# Reading a minibinder's interface with a Streptomyces DUF6924 protein

The target is a DUF6924 domain-containing protein from Streptomyces, possibly just one domain of it: MRVLPKTDADYPPMLLVRTDYRDDDAWQRVLDALDKPWVFDEDDEDNGRSKEEIVRVDDPAWADATPADVLAALTAPEDRDSDGGGDEDGEDAAESGWPVVFLADRASMEGPEPTLLAVSPDPEERTAPYRIPALETPHEMHCNLAIANMDFDEFGD

The starting design is an 80-residue minibinder with three helices: RRRRRRRGEIVEKIRDLFEQAVEEGKDLDEVYRYKRGMIIASMERHADLLDEEDREDFEEVLEIFEDVYREVKREERRRQ

A model of the two together, with the target as the first chain:
């Protein structure tokens, strides 16, 4: 079953969803790119130790999932919460808490440099998902979206 | 454009970022440098596309970022 983790953190971690399961070495290259310390000032040797926290979905149930599948999972009524009791308080799946979702898909895995597909969790977003390099860009994008400094469409041009 | 109309939201979210860092026991100085660098990197990445108003908006965000950081750091010190 395709379920995405929830967050109620005021400053959320990055959400990374693996959608291609053919090559674990390629997946590791995506993780390695994201795990590299982000360096703002090359002259500051201590500057490279911080990075965004990442929650990763590494579950073959997500194999070949599309951005539409991701949006469906983010907006679906919550039907298996901890109480699971079919309570009548309705649903809260429309508010995911994530500023952006990154997919590591087949294109992310194919090629000498890893990439990610950036997907807006906002069902009203008009901007289609777009591809970014996996190095540095996801951290920068996540931060700026999480503090509302930039909008999803501003990174995609 | 919409960034100016959302100044109050930006202030709130920046404060949330630093207060959460305190609750998690993180080094505020490191968080400040890291996140501030991310904001500057975005400004530089888009430099050719930003008009003067956009640049002023980015500079305002950086000022807010520093002001909130200093306020949260002072509050942390007072609790000790």
């Amino acid at each position: 079953m395709r379920v995405l983790p929830k967050t109620d953190a005021d400053y959320p971690p990055m959400l990374l969803v693996r959608t291609d399961y053919r090559d674990d070495d390629a997946w590791q290259r995506v993780l390695d790119a994201l795990d590299k310390p982000w360096v703002f000032d090359e002259d500051d040797e201590d500057n490279g130790r911080s990075k965004e926290e990442i929650v990763r979905v590494d579950d073959p149930a997500w194999a070949d999932a599309t951005p539409a599948d991701v949006l469906a999972a983010l907006t679906a009524p919550e039907d298996r919460d901890s109480d699971g009791g079919g309570d009548e308080d309705g649903e809260d799946a429309a508010e995911s808490g994530w500023p952006v979702v990154f997919l590591a898909d087949r294109a992310s895995m194919e090629g000498p440099e890893p990439t990610l597909l950036a997907v807006s969790p906002d069902p009203e977003e008009r901007t289609a998902p777009y591809r970014i390099p996996a190095l540095e860009t996801p951290h920068e994008m996540h931060c700026n979206l999480a503090i509302a400094n930039m909008d999803f469409d501003e990174f995609g041009d | 454009r919409r960034r100016r109309r959302r100044r109050g939201e930006i202030v709130e979210k920046i404060r949330d970022l630093f207060e959460q860092a305190v609750e998690e026991g993180k080094d505020l100085d490191e968080v400040y440098r890291y996140k501030r660098g991310m904001i500057i990197a975005s400004m530089e990445r888009h430099a050719d596309l930003l008009d003067e108003e956009d640049r002023e908006d980015f500079e305002e965000v950086l000022e807010i970022f520093e002001d909130v950081y200093r306020e949260v750091k002072r509050e942390e010190r007072r609790r000790q």

The site is acidic, with nonpolar patches. A target helix carries Glu140, Cys143, Asn144 and Ile147, followed by Ala148, Asn149, Met150 and the acidic Asp151, Asp153 and Glu154. Target loops add Asp10, Tyr11, Trp38, Phe40 and the stretch from Ser50 to Glu53.

All structures and binding outcomes here are computational estimates, and none has been measured. Each mutant carries substitutions in the binder and is compared with the baseline, the best design so far.

## Mutant 1

Q: What happens when Ile10, in helix 1, changes to Met?

A: Predicted affinity is about the same, so the baseline stays. Ile10 rests against target Ala148, whereas Met rests against neighbouring Asn149. Either nonpolar side chain seems to suit this spot.

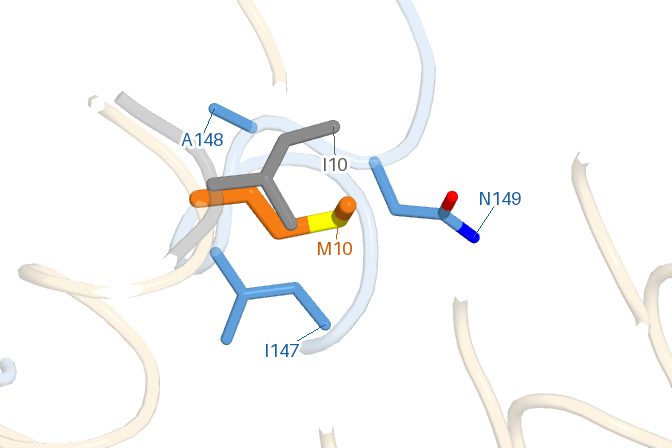
Ile10 to Met near target Ile147, Ala148 and Asn149, with the old side chain gray, the new one orange and target residues blue. Dashes in these pictures mark polar contacts in a single prediction; the text follows the consensus of the predictions, so the two can differ.

## Mutant 2

Q: How does Arg45 to His, in helix 2, fare?

A: It scores level with the baseline and is not kept. A salt bridge to target Glu140 becomes a hydrogen bond, and binder His46 gains contact with target Met150. A polar partner for Glu140 may be enough here.

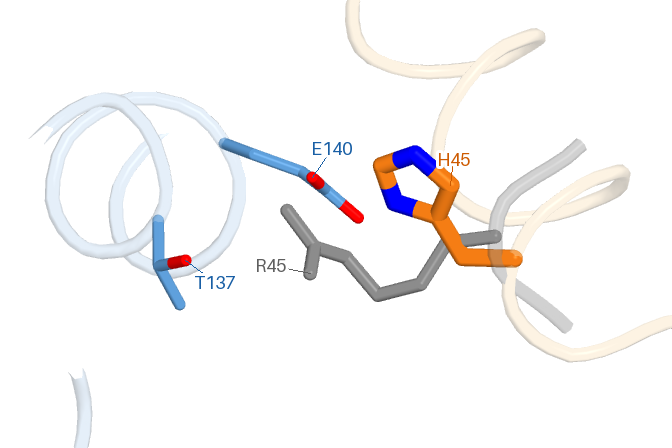
Arg45 to His beside target Thr137 and Glu140.

## Mutant 3

Q: What follows from Gln20 to Glu, Ile39 to Lys and Val61 to Met, one in each helix?

A: The mutant scores far below the baseline and is dropped. No reliable bound arrangement emerges. In the baseline, Gln20 hydrogen-bonds to the backbone of target Asp10 and Tyr11, Ile39 touches target Ile147, and Val61 touches target Asn149. An acid near Asp10 or a charge against Ile147 could be costly, but neither is tested alone.

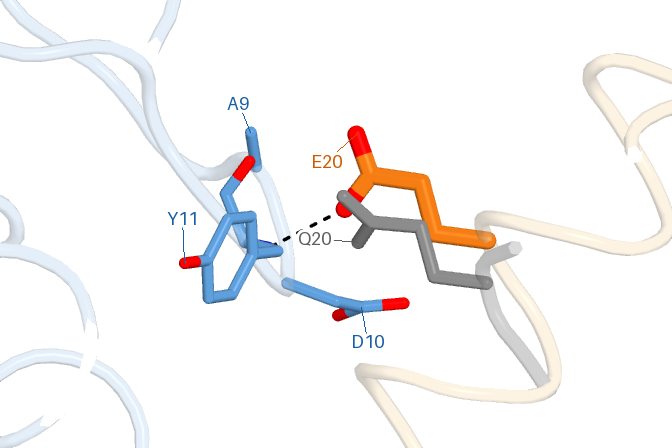
Gln20 to Glu with target Ala9, Asp10 and Tyr11.

## Mutant 4

Q: What does Phe58 to Val do in helix 3?

A: It is expected to reduce affinity and is set aside. The Phe ring lies against target Met150, while Val only grazes target Asn149. The shorter side chain probably leaves the methionine less well covered.

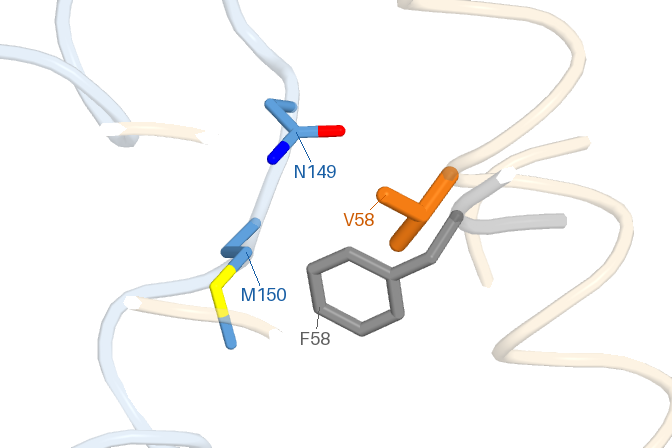
Phe58 to Val near target Asn149 and Met150.

## Mutant 5

Q: How do Arg3 to Tyr, Lys13 to Trp and His46 to Arg work together?

A: They score below the baseline, which stands. Tyr3 gives up a salt bridge to target Glu154, and Trp13 touches target Ile147 and Ala148 as Lys did. Arg46 adds a salt bridge to target Glu140, but binder Glu9 and Ile10 lose hold of target Ala148. The losses along helix 1 may outweigh that gain.

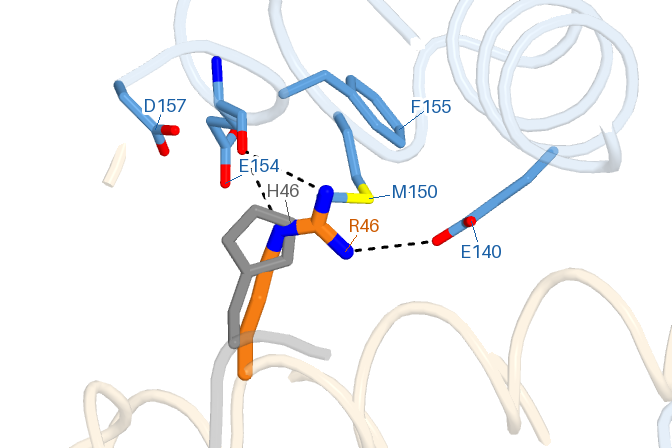
His46 to Arg among target Glu140, Met150, Glu154 and Phe155.

## Mutant 6

Q: What is the effect of Ala41 to Ser in helix 2?

A: No real change in affinity is predicted, and Ala stays. Ser still touches target Trp38 and adds a hydrogen bond to target Glu140, but binder Ser42 loses a bond to that same glutamate. The exchange may simply cancel out.

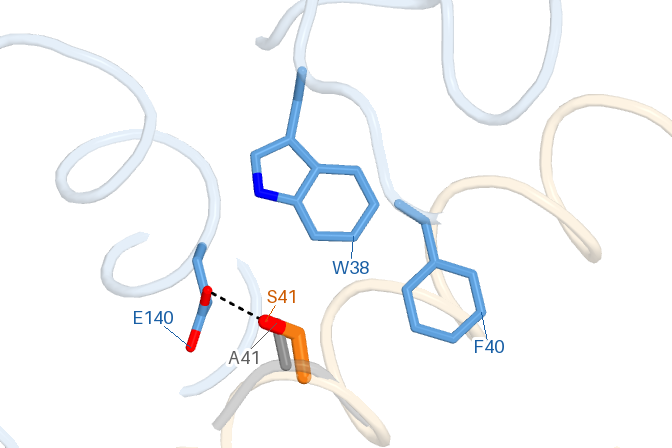
Ala41 to Ser beside target Trp38, Phe40 and Glu140.

## Mutant 7

Q: What about Ser42 to Gln, the next position along?

A: This substitution is expected to enhance affinity and becomes the baseline. Ser hydrogen-bonds to target Glu140 and Asn144. Gln keeps a bond to Glu140 while lying against target Asn144, Met150 and Phe155. Its greater length probably fills space that Ser leaves open, with a polar tip still serving the glutamate.

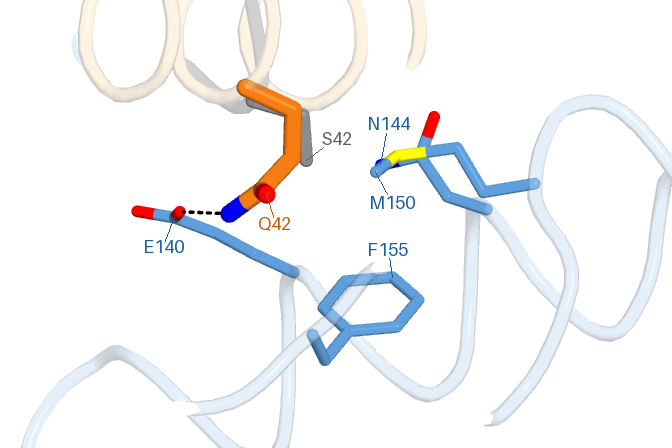
Ser42 to Gln among target Glu140, Asn144, Met150 and Phe155.

## Mutant 8

Q: How does a mutant with Arg2 to Leu, Gln20 to Asn and His46 to Tyr compare?

A: It falls far below the baseline in score and is discarded. Leu2 cannot make the hydrogen bonds Arg made to target Asn149. The shorter Asn20 still touches target Tyr11 but loses the backbone bonds there and at Asp10. Tyr46 gains a bond to the backbone of target Phe155, apparently too little to compensate.

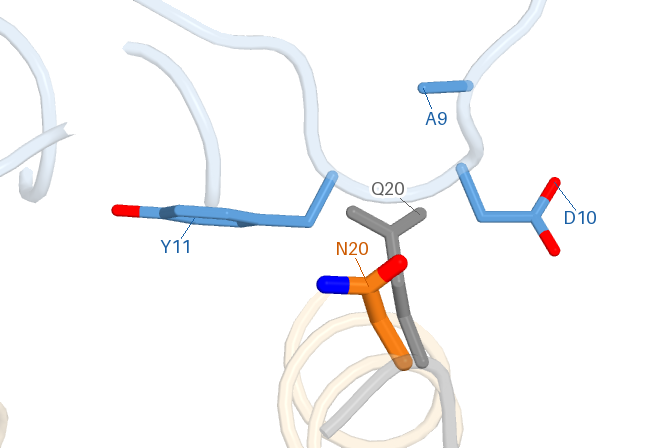
Gln20 to Asn near target Ala9, Asp10 and Tyr11.

## Mutant 9

Q: What comes of Tyr34 to Phe, Lys35 to Asn and Ala41 to Leu, all in helix 2?

A: A large drop in affinity is predicted, so none is kept. Phe34 reaches target Trp38, Phe40 and His139, and Leu41 adds contact with target Glu140. Asn35, however, loses the lysine's hydrogen bond to target Tyr11 and salt bridge to target Glu52. That is a plausible cause, though not an isolated one.

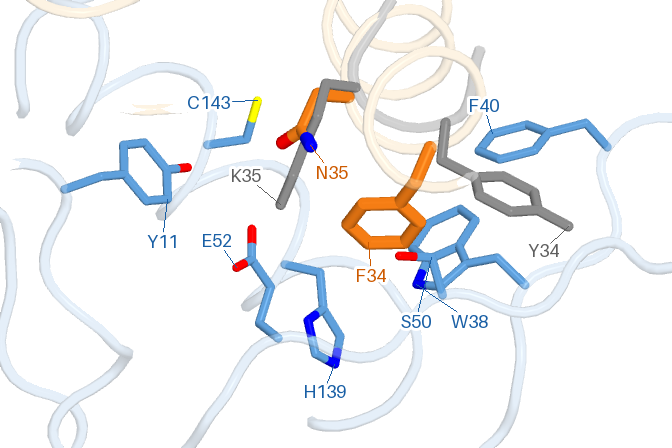
Tyr34 to Phe and Lys35 to Asn near target Tyr11, Trp38, Phe40, Glu52, His139 and Cys143.

## Mutant 10

Q: What if Tyr34 to Phe comes with Phe58 to Trp and Glu60 to Asp?

A: The combination scores above the baseline and replaces it. Phe34 lies against target Trp38, Ser50 and Lys51, where Tyr touched Asn47 and Ser50. Trp58 extends from target Met150 to Asn149, while position 60 has no lasting contact either way. Binder Arg2 also gains salt bridges to target Asp151 and Asp153. Better aromatic packing may explain the gain, but no single substitution can claim it.

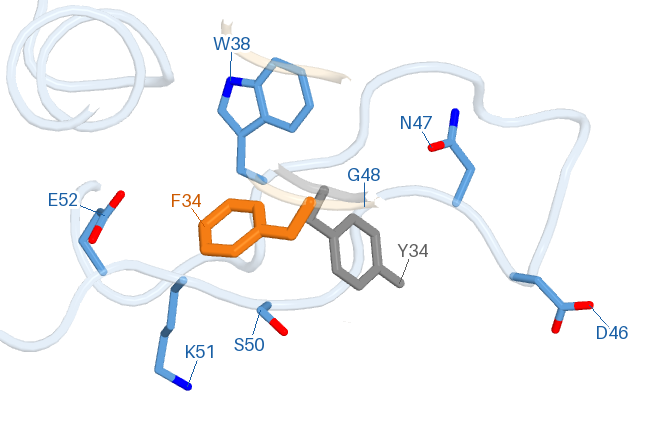
Tyr34 to Phe beside target Trp38, Asn47, Ser50 and Lys51.

## Mutant 11

Q: Where do Arg6 to Leu, Gln20 to Arg and Lys35 to Arg lead?

A: They are expected to reduce affinity and are not carried forward. Leu6 loses a salt bridge to target Asp151 and backbone bonds to target Ala148 and Asn149. Arg20 only brushes target Ala9 and Tyr11. Arg35 preserves the links to target Tyr11 and Glu52, so the other two substitutions are likelier causes.

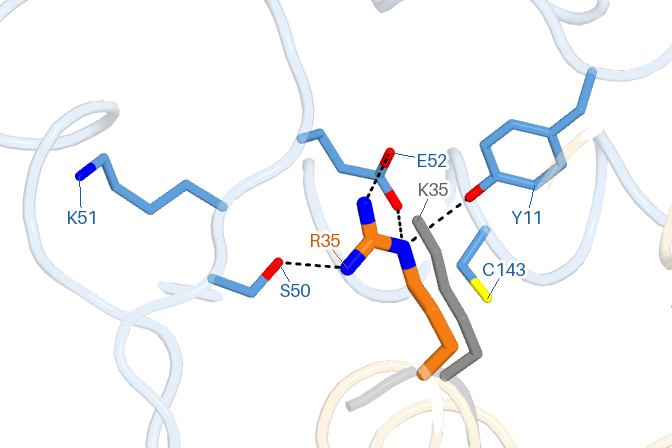
Lys35 to Arg near target Tyr11, Ser50, Glu52 and Cys143.

## Mutant 12

Q: What results from Arg3 to Glu, Glu9 to Asp and Arg45 to His?

A: The score is far below that of the baseline, which remains. All three positions lose steady contact: Arg3 with target Asn149 and Glu154, Glu9 with target Ala148, and Arg45 with target Glu140. Binder Arg2 loses salt bridges too. His45 was tolerated earlier, so suspicion falls more on helix 1, especially the charge reversal facing an acidic patch.

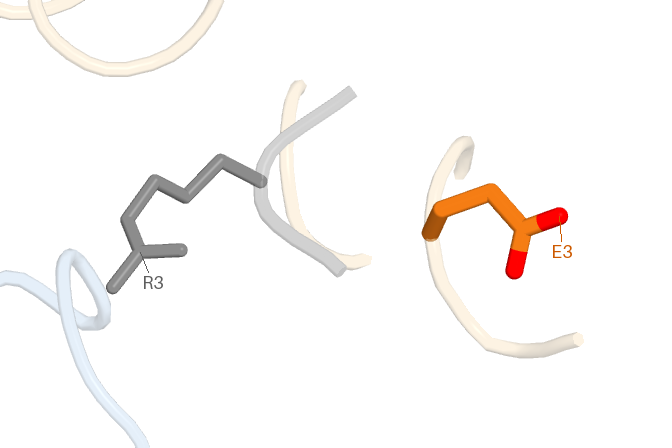
Arg3 to Glu, with the old binder laid onto the new pose and no target residue near enough to draw.

## Mutant 13

Q: How does Trp58 to Tyr, in helix 3, compare?

A: It is expected to reduce affinity sharply, and Trp stays. Trp sits against target Asn149 and Met150, which Tyr hardly reaches. The smaller ring and its polar hydroxyl may both fit poorly here, so being aromatic is apparently not enough.

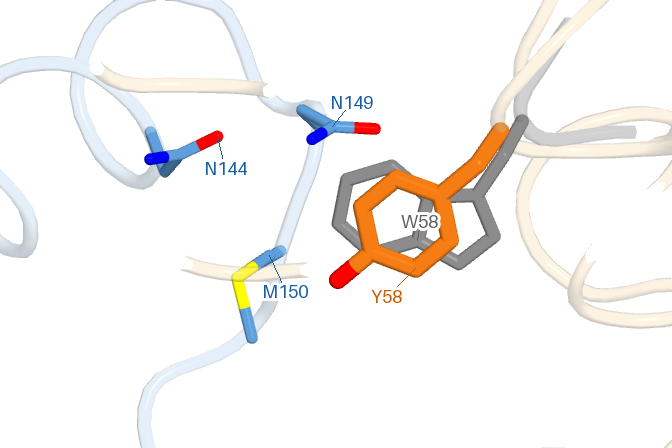
Trp58 to Tyr near target Asn144, Asn149 and Met150.

## Mutant 14

Q: What do Arg6 to His, Arg33 to Gln and Val61 to Ala do together?

A: They score far below the baseline and are dropped. His6 loses the arginine's links to target Ala148, Asn149 and Asp151. Gln33 loses a backbone bond to target Asp46, and Ala61 only skims target Asn149. Each side chain is shorter, and lost reach may contribute at any of them.

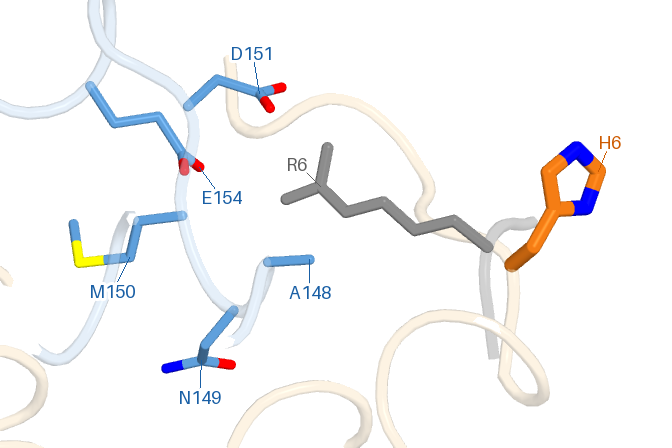
Arg6 to His beside target Ala148, Asn149 and Asp151.

## Mutant 15

Q: How does helix 2 respond to Phe34 to His, Ile40 to Met and Arg45 to Glu?

A: Predicted affinity falls steeply, so the baseline holds. His34 loses contact with target Trp38, and Met40 loses the contact Ile had with target Phe40. Glu45 puts a negative charge beside target Glu140 in place of a salt bridge. Repulsion and poorer packing could both contribute.

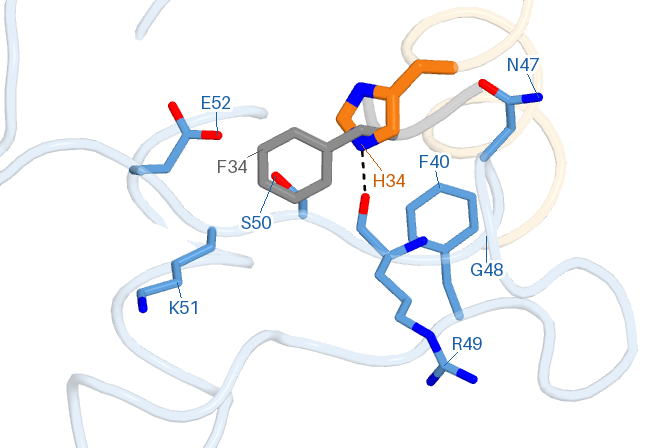
Phe34 to His near target Phe40, Asn47, Ser50 and Lys51.

## Mutant 16

Q: What happens with Glu23 to Arg, Lys35 to His and Asp54 to Glu?

A: This mutant is expected to enhance affinity and becomes the baseline. Arg23, in helix 1, forms a salt bridge to target Asp10 where Glu had no steady partner. His35 keeps the contacts with target Tyr11 and Cys143 and hydrogen-bonds to target Glu52 in place of the salt bridge. Position 54 has no steady contact before or after. The new charge pair is an appealing explanation, but is not tested alone.

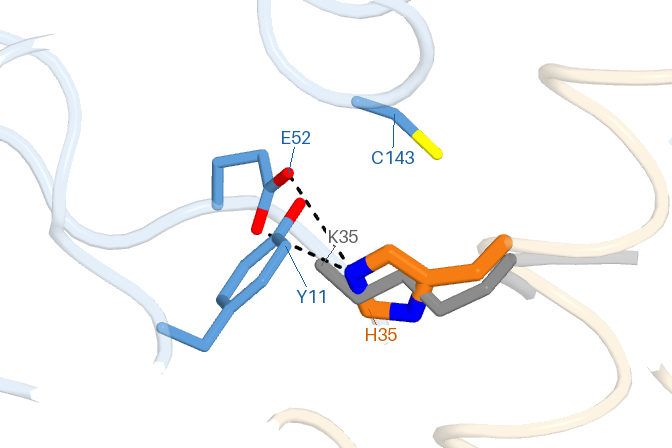
Lys35 to His among target Tyr11, Glu52 and Cys143.

## Mutant 17

Q: What is the effect of Arg2 to Ile, Phe34 to Asn and Gln42 to Arg?

A: The mutant scores below the baseline and is not kept. Ile2 forfeits salt bridges to target Asp151, Asp153 and Glu154. Asn34 bonds to the backbone of target Arg49 but leaves target Trp38 and His139. Arg42 still touches target Met150 and Phe155, yet loses the bond to Glu140 despite its opposite charge. Any of these losses may matter.

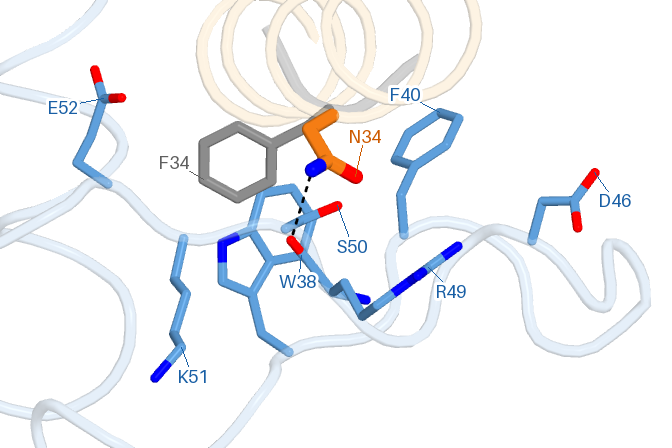
Phe34 to Asn near target Trp38, Arg49, Ser50 and Glu52.

## Mutant 18

Q: What does His46 to Gln do in helix 2?

A: Lower affinity is predicted, and His remains. His hydrogen-bonds to the backbone of target Glu154, while Gln makes only glancing contact with it and Met150. Binder Arg2 and Arg3 also lose salt bridges, suggesting that His helps position the binder against this acidic stretch.

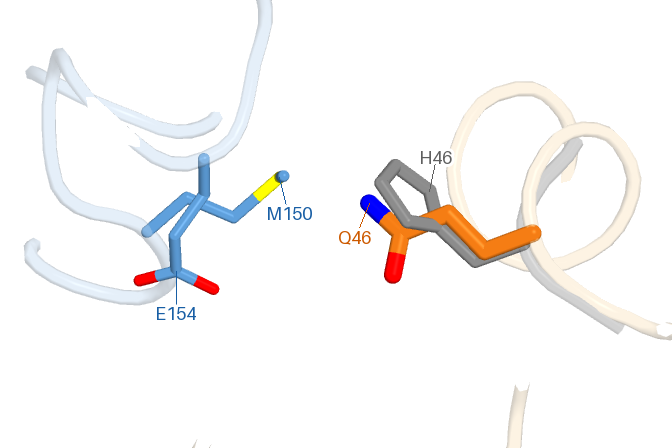
His46 to Gln beside target Met150 and Glu154.

## Mutant 19

Q: How does Met38 to Lys, in helix 2, fare?

A: It scores far below the baseline and is discarded. Met nestles among target Trp38, His139, Glu140 and Cys143. Lys keeps Trp38 but turns toward target Tyr11 and Glu52, making a hydrogen bond and a salt bridge. These apparently cannot replace snug nonpolar packing against the target helix.

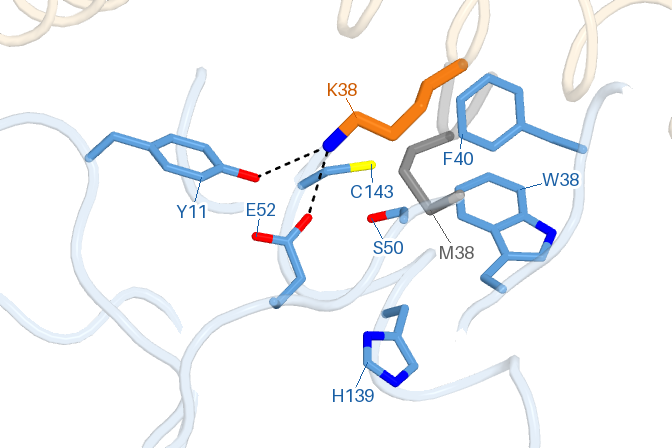
Met38 to Lys among target Tyr11, Trp38, Glu52, His139 and Cys143.

## The resulting design

The best design overall is mutant 16, which also carries the substitutions of mutants 7 and 10: RRRRRRRGEIVEKIRDLFEQAVREGKDLDEVYRFHRGMIIAQMERHADLLDEEEREDWEDVLEIFEDVYREVKREERRRQ

It scores far above the starting design, and its interface is predicted with confidence.

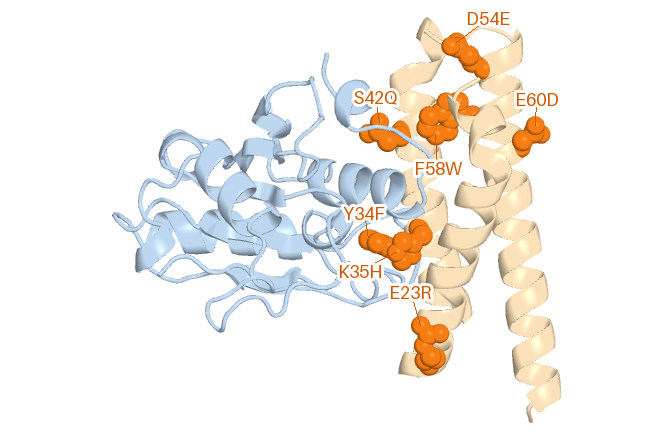
The final complex, with the target pale blue, the binder pale orange and side chains that differ from the start as orange spheres.

## What this target wants

Single substitutions give the clearest guidance. The predictions favor nonpolar Met38 against the target helix, a long polar Gln42 spanning target Glu140 and Met150, His46 at the backbone of target Glu154, and a large ring, best Trp, at binder position 58.

Combined substitutions give more tentative support to arginines at binder positions 2, 3 and 6 facing the target's acidic stretch, and to Arg23 facing target Asp10. They also point to Gln20 for the backbone of target Asp10 and Tyr11, Phe34 against target Trp38, and a side chain at position 35 that bonds to both target Tyr11 and Glu52. Binder positions 10, 41 and 45 each tolerate a modest change.

The predictions argue against acids facing the target's acids, a charge at binder position 38, and Val or Tyr at position 58. Even on this acidic surface, a new salt bridge need not make up for lost packing.